Interface edits to a minibinder for a Bacteroidales protein

The target was a major paralogous domain-containing protein from unclassified Bacteroidales.

Target sequence: MKKLHFILVLAVLGLSARTGFAQEAVDLGLSVKWASCNVGASSTFDVGSYFAWGEVEAKESYWWRNYSMSNTPDYSDMDEILLDKQDPSVLTEYCGSDGKTRLDSADDVACQKWGENWRIPTAEEWTELLENCSWAWTQRASEEGDFKVLIGGFKVTSKKNGNSIYLPASGVWMGVAPVEPSKTGQYWTSSLNSDNPVEAWCFSFFPGGSLGWHTGWPRSIETETLFRSHGLPVRPVTD

Starting binder: MSFDELSRLFLERFDARIDRFREEAARNGGRFDPKAYYYTWFLFPLFKALVDAYAQGRPFLGYPADPREVLRRLIALLE

Predicted complex (target, then binder):
């Protein structure tokens, strides 16, 4: 009973089933506390799981045609397959006509995996993180199964209290694989792009090639829009 | 063209497109359209999956097409 209750509490709070690792709420002196790891991560350097915007389970590929909020028919044309066409007319939720512009808790993977106190950050909370922290690029070797990989990312240190988090560079999972992992980072916000509902807002750090890394600072750190059917990591926040 | 010749052409066109993004970023204070960049990079894992499917004699993504025709289409998308 006691051990079983503990396991259920961990599963409800979105904690890893692996013993010894749990997410923490890091106080950076900001309006919210930031998680020490991404959803699905086994360490602070691990990108964790990728999710399409509004999905709460990771997938093996990220296409418009397998997006949970899209009624896309099976493609028979190779051009349609290769283009991964985005079509707002087949959206079933957050479609403009339903007036939804921010993820409900049922569609928020941080809330669903980690519990009701956790959520995907807003664009404003990401901007607060950017403006109140120093950002230092780092690279670390990590093992994933039998492989050693070099994982890039930012150590983000609060100017207000010196506490820090680490944001691994995820790239974007498009179709069959992540694109530019360990070199670029993109993280979901909870906001739909109301002007184009096939897109959602993300927080992005983008190096622009080798010149973008010359100071350990990417060329671009800002909120941007990406197609909601692509896979990005989630870094939860809590009040 | 053979599959190998088309593969070299894909890589040449891909590298040229990435170099254009780097040049544009250098001229524009490090800024460029991230969607266009990721769309270009989206084609590279597809090319690798096609090469792997061709080598194994399997259909690309389960789609029964001549792998050279698929590769020609990927090259055309780099325009």
């Amino acid at each position: 009973m006691k051990k079983l209750h503990f396991i259920l509490v961990l599963a409800v709070l979105g904690l890893s089933a692996r013993t010894g690792f749990a997410q923490e709420a890091v106080d950076l002196g900001l309006s919210v506390k930031w998680a020490s790891c991404n959803v699905g991560a086994s360490s602070t350097f691990d990108v964790g799981s990728y999710f399409a915007w509004g999905e709460v389970e990771a997938k093996e590929s990220y296409w418009w045609r397998n997006y949970s909020m899209s009624n896309t028919p099976d493609y028979s044309d190779m051009d349609e397959i290769l283009l991964d066409k985005q079509d707002p007319s087949v959206l079933t939720e957050y479609c403009g006509s339903d007036g939804k512009t921010r993820l409900d808790s049922a569609d928020d993977v941080a809330c669903q995996k980690w519990g009701e106190n956790w959520r995907i950050p807003t664009a404003e909370e990401w901007t607060e993180l950017l403006e109140n922290c120093s950002w230092a690029w780092t690279q670390r070797a990590s093992e994933e199964g039998d492989f050693k990989v070099l994982i890039g990312g930012f150590k983000v240190t609060s100017k207000k209290n010196g506490n820090s988090i680490y944001l691994p560079a995820s790239g974007v999972w498009m179709g069959v694989a992540p694109v530019e992992p360990s070199k670029t980072g993109q993280y979901w916000t909870s906001s739909l792009n109301s002007d184009n509902p096939v897109e959602a807002w993300c927080f992005s750090f983008f190096p622009g090639g080798s010149l973008g890394w010359h100071t350990g600072w990417p060329r671009s750190i800002e909120t941007e829009t990406l197609f909601r059917s692509h896979g990005l990591p989630v870094r939860p926040v809590t009040d | 063209m053979s599959f190998d010749e088309l593969s070299r052409l894909f890589l040449e066109r891909f590298d040229a497109r990435i170099d254009r993004f780097r040049e544009e970023a250098a001229r524009n204070g490090g800024r460029f359209d991230p969607k266009a960049y990721y769309y270009t990079w989206f084609l590279f894992p597809l090319f690798k999956a096609l090469v792997d499917a061709y080598a194994q004699g399997r259909p690309f993504l389960g789609y029964p097409a001549d792998p050279r025709e698929v590769l020609r289409r990927l090259i055309a998308l780099l325009e």

Every structure, gain, loss and neutral effect described here was a computational estimate, not a measurement.

The first candidate, with binder edits W41Q and F60V, was predicted to be severely damaging relative to the starting design, which remained the incumbent. W41 had rested against target V179 and E180, and F60 against target M78 and L82. Both edits removed aromatic surface, and no reliable bound structure emerged.

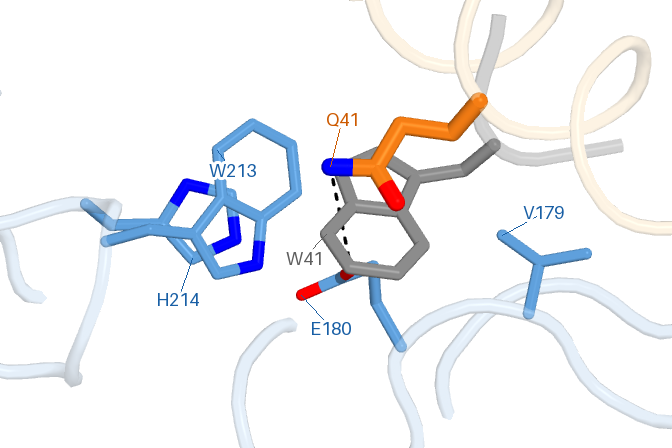
W41Q, with the old side chain in gray, the new one in orange, and target V179, E180, W213 and H214 in blue. The close-ups each come from a single predicted structure, whose polar contacts are dashed; the text goes by what most predictions agree on, which may be fewer bonds.

W41N alone was also predicted to be severely damaging, and the binder again could not be placed with confidence. A short polar amide probably could not cover target V179 and E180 as the broad tryptophan ring had.

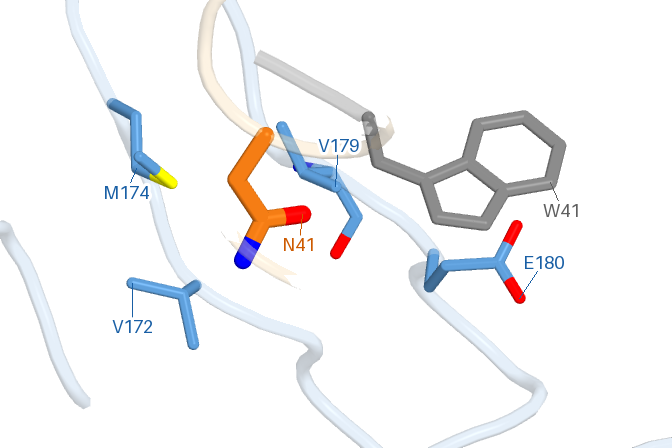
W41N laid onto the earlier design's pose, with target V172, M174, V179 and E180.

L61M with R73F was predicted to be tolerated, leaving the incumbent in place. Binder residue 61 left target W63, while F73 traded a salt bridge to target D79 for packing on M78 and kept L82. The binder shifted, bringing its first helix against target W213, H214 and G216, which may have offset the losses.

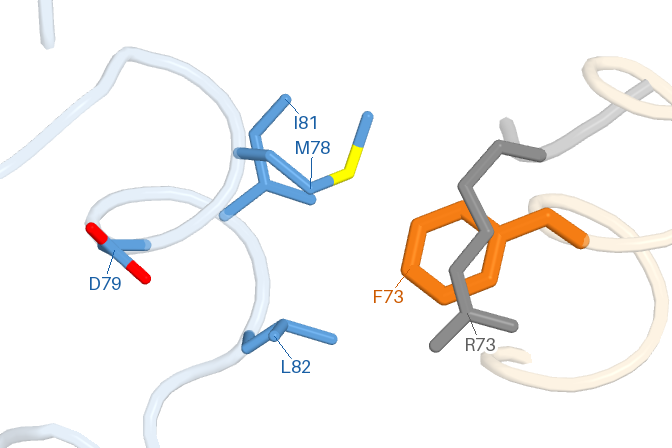
R73F with target M78, D79, I81 and L82.

For Y37D with R73I, the prediction was severe damage. Binder Y37 had hydrogen-bonded to target E180 and leaned on F206, and R73 had paired with target D79. No trustworthy pose remained. An aspartate near E180 might have been repelled, although the edits were not separated.

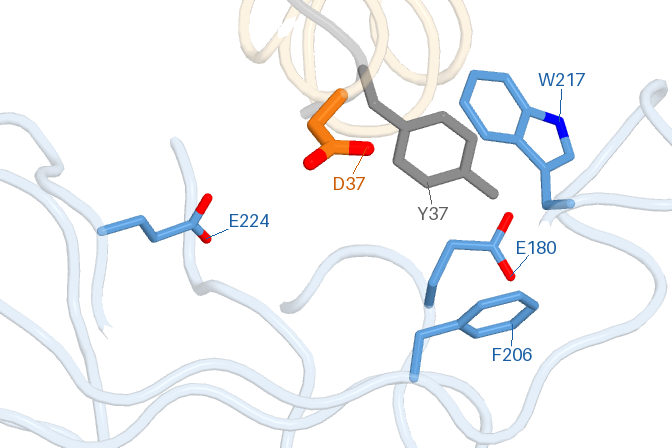
Y37D with target E180, F206, W217 and E224.

Y37R with Y38S was predicted to be highly damaging and gave no dependable pose. Besides the Y37 contacts, it removed a tyrosine that had nestled among target V172, M174, Q186 and F206 and hydrogen-bonded to T184 and Q186. Serine was probably too short to fill that site.

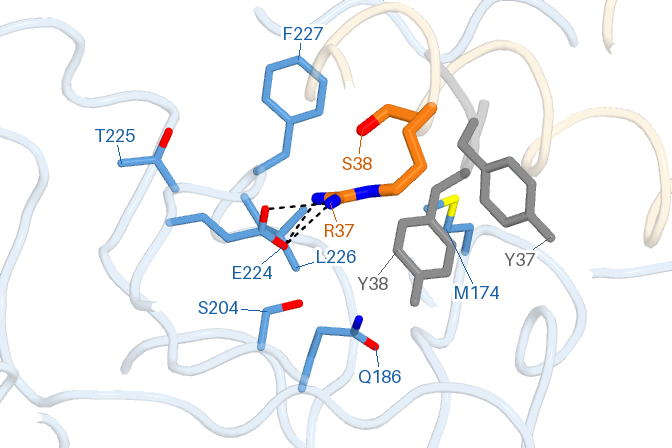
Y38S and Y37R, with target residues including M174, Q186, S204 and E224.

The candidate combining Y38E and F42H was predicted to be damaging. In a shifted pose, E38 abandoned the tyrosine's site for target L226 and F227, ending up near the like-charged E199. H42 kept target D84 but lost W63 and M174. Either repulsion or lost hydrophobic packing could have contributed.

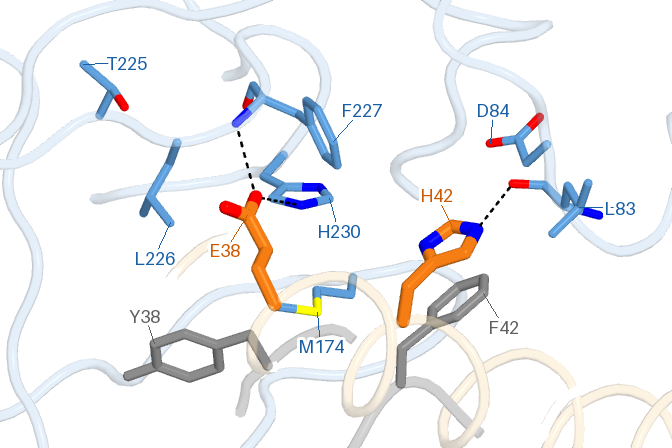
Y38E and F42H, with target residues including D84, M174, L226 and F227.

G29Q with W41H proved severely damaging in the prediction, with no credible placement of the binder. G29 had lain in a loop without a stable target contact. Its replacement could have disturbed that loop, but the earlier W41N result suggested that histidine was simply too small or polar to cover target V179 and E180.

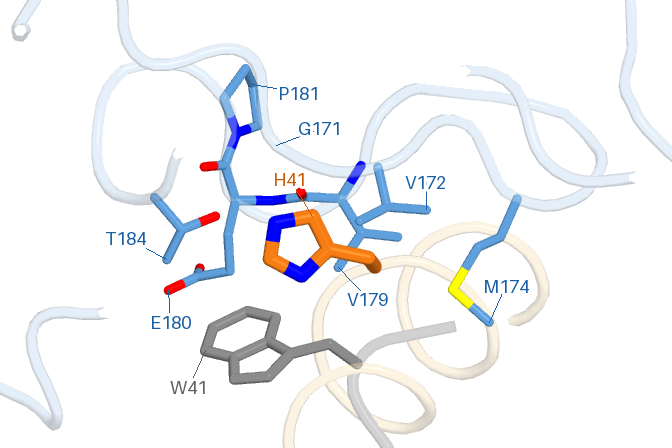
W41H laid onto the earlier design's pose, with target residues including V172, M174, V179 and E180.

F32Y with L74E was predicted to be damaging. Y32 kept target F206 and also reached W217, and E74 still touched target L82, so lost contacts did not explain the result. Placing a carboxylate against that leucine was a plausible cost.

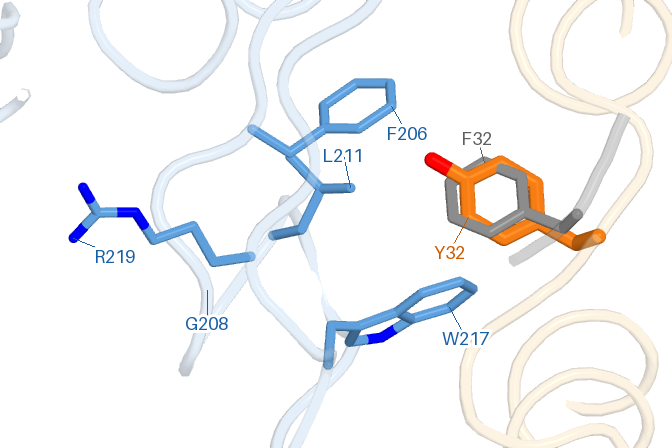
F32Y with target F206, G208, L211, W217 and R219.

On its own, F32S was predicted to be damaging. Serine lost target F206 and only grazed W217. Binder K35 also lost its salt bridge to target E199, and Y38 its hydrogen bond to T184, suggesting that the loop's aromatic ring had steadied the neighboring helix.

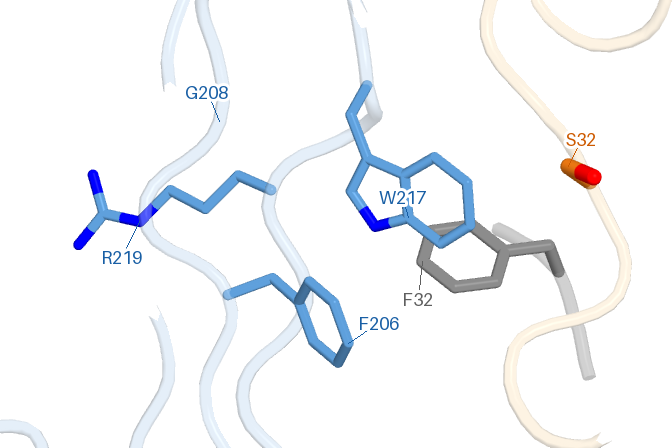
F32S with target F206, G208, W217 and R219.

F21H was predicted to be advantageous, and this candidate became the incumbent. F21, in the binder's first helix, had made no lasting target contact, whereas H21 lay against target W217. Binder I18 and R22 also picked up target H214 and G216, perhaps outweighing packing lost by L46 and R73. The contacts did not show why histidine settled there when phenylalanine had not.

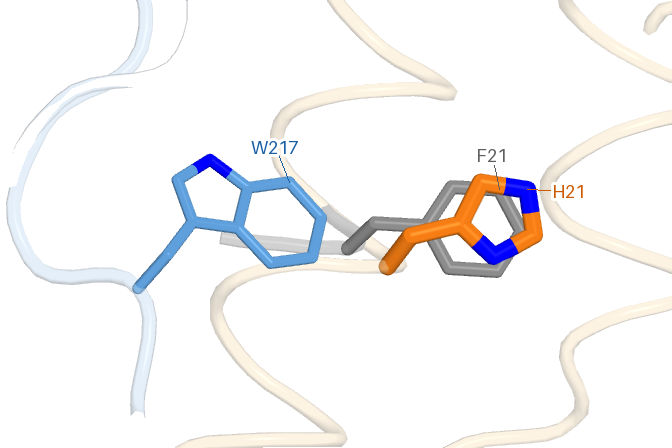
F21H with target W217.

Against this incumbent, H21E with F32A was predicted to be severely damaging. E21 no longer held target W217, and A32 kept W217 but lost F206. Binder I18 and R22 lost their contacts too. Removing both rings apparently loosened the binder's hold on this aromatic patch.

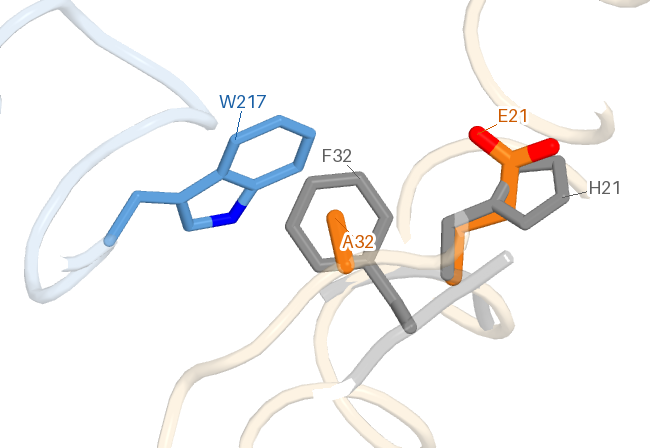
F32A and H21E near target W217, with the old binder laid onto the new pose.

D19W was predicted to be tolerated and was not carried forward. The aspartate had only brushed target H214, while tryptophan packed against it. That extra contact brought no clear benefit, possibly because it lay at the rim of the interface.

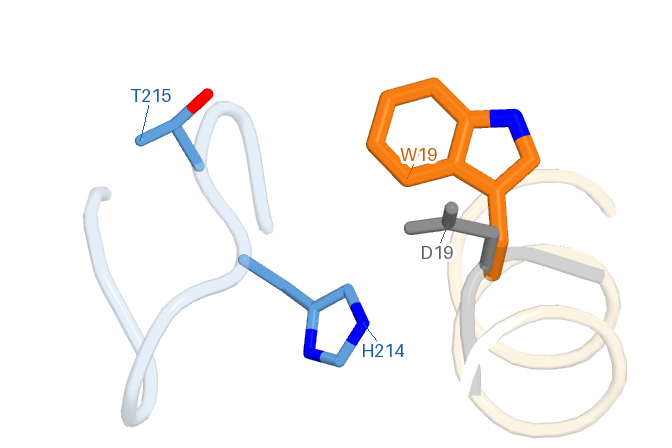
D19W with target H214 and T215.

The conservative edit Y38F was predicted to be damaging. The ring stayed among target V172, M174, Q186 and F206, but contact with V179 and the hydrogen bonds to T184 and Q186 disappeared. Since only a hydroxyl had been removed, the site appeared to need a polar tip as well as aromatic bulk.

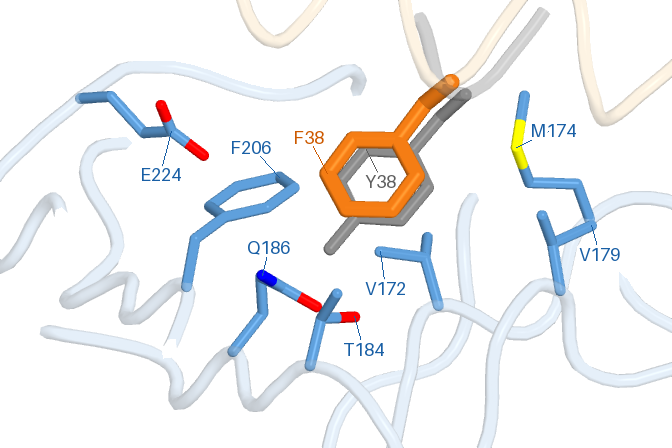
Y38F with target residues including V172, M174, T184, Q186 and F206.

D19E with P45N was predicted to be advantageous, and both edits entered the incumbent. E19 merely skimmed target H214, as D19 had. P45 had packed against target A177 and V179, whereas N45 hydrogen-bonded to the backbone of P178, which proline had no donor to do. Binder L46 and F60 gained contact with target L82, though some packing around M174 to V176 was lost. The new bond was a plausible cause, but neither edit was tested alone.

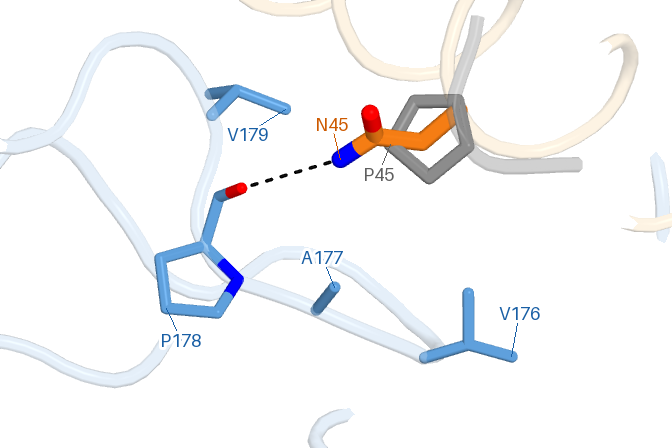
P45N with target V176, A177, P178 and V179.

For D15S with R73M, the predicted effect was damaging. Binder residue 15 had little target contact before or after. M73 moved onto target M78, giving up the D79 salt bridge and L82, and binder Y39 and L46 slipped from target L82 to I81. Because R73F had been tolerated in another pair, this wider rearrangement may have mattered more than the salt bridge alone.

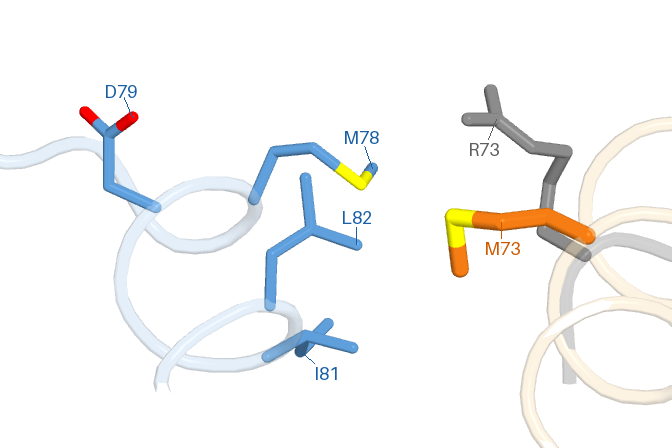
R73M with target M78, D79, I81 and L82.

R22Y with Y37R was predicted to be tolerated, so the incumbent stood. Binder residue 22 moved from target G216 and W217 to L211 and G212. R37 lost target F206 and W217 but formed a salt bridge with E180, which may have compensated. In hindsight, Y38S looked the likelier source of damage in the earlier Y37R candidate.

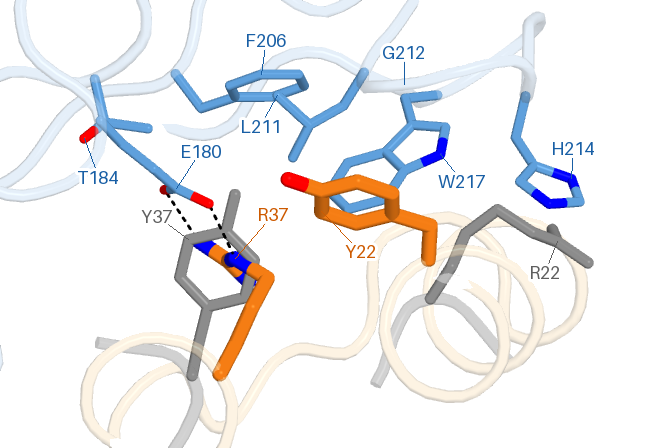
Y37R and R22Y, with target residues including E180, F206, L211, G212 and W217.

I18M with P34I was predicted to be advantageous and replaced the incumbent. Binder residue 18 moved from target H214 to W213. I34 kept proline's contacts with target E224 and L226 and added F206, while binder A25 gained target W217 and Y38 regained M174. Fuller hydrophobic packing was a reasonable explanation, although the credit could not be divided between the edits.

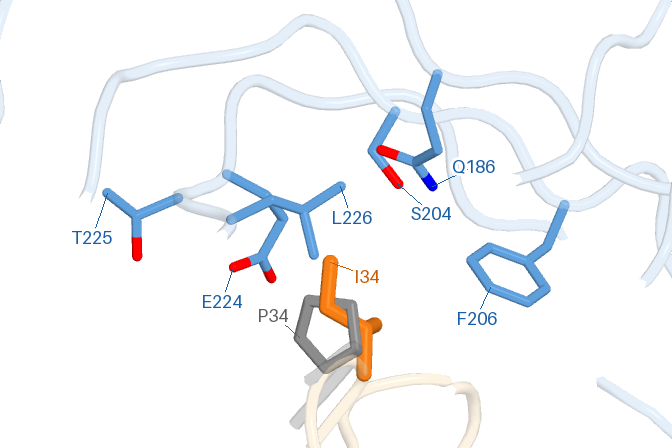
P34I with target residues including F206, E224, T225 and L226.

That candidate was the best overall. It carried I18M, D19E, F21H, P34I and P45N, had a confidently modelled interface, and was predicted to be far better than the starting design.

Final binder: MSFDELSRLFLERFDARMERHREEAARNGGRFDIKAYYYTWFLFNLFKALVDAYAQGRPFLGYPADPREVLRRLIALLE

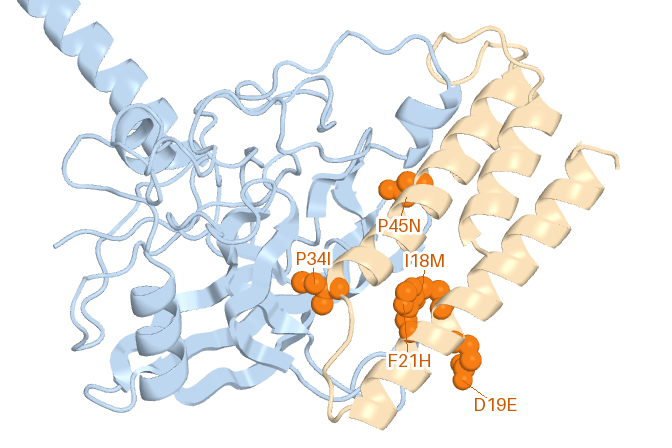
The final complex, with the target in pale blue, the binder in pale orange and the side chains that differ from the start as orange spheres.

The predictions favored an interface built on the binder's second helix. Position 38 called for tyrosine, with its ring among target V172, M174 and F206 and its hydroxyl at T184 and Q186. Position 41 called for tryptophan over target V179 and E180. Position 37 accepted tyrosine or, in one paired edit, arginine, both able to bond with target E180. Binder K35 paired with target E199 and F42 packed on target W63 and M174, though neither was edited alone.

Around this core, the predictions favored histidine at binder position 21 against target W217 and an aromatic ring at 32 against target F206. The best design also placed hydrophobic side chains at 18 and 34, by target W213 and F206, and a hydrogen-bond donor at 45, by the P178 backbone, all introduced in paired edits. Target M78 and L82 stayed covered by binder F60, Y63, V70, L74 and L77, with R73 bridging to target D79.

The edits to avoid, by these predictions, were smaller polar replacements at binder positions 32, 38 and 41, and removal of the Y38 hydroxyl. Acidic residues at 21, 37, 38 and 74 were also suspect, since each appeared only in a pair predicted to be damaging.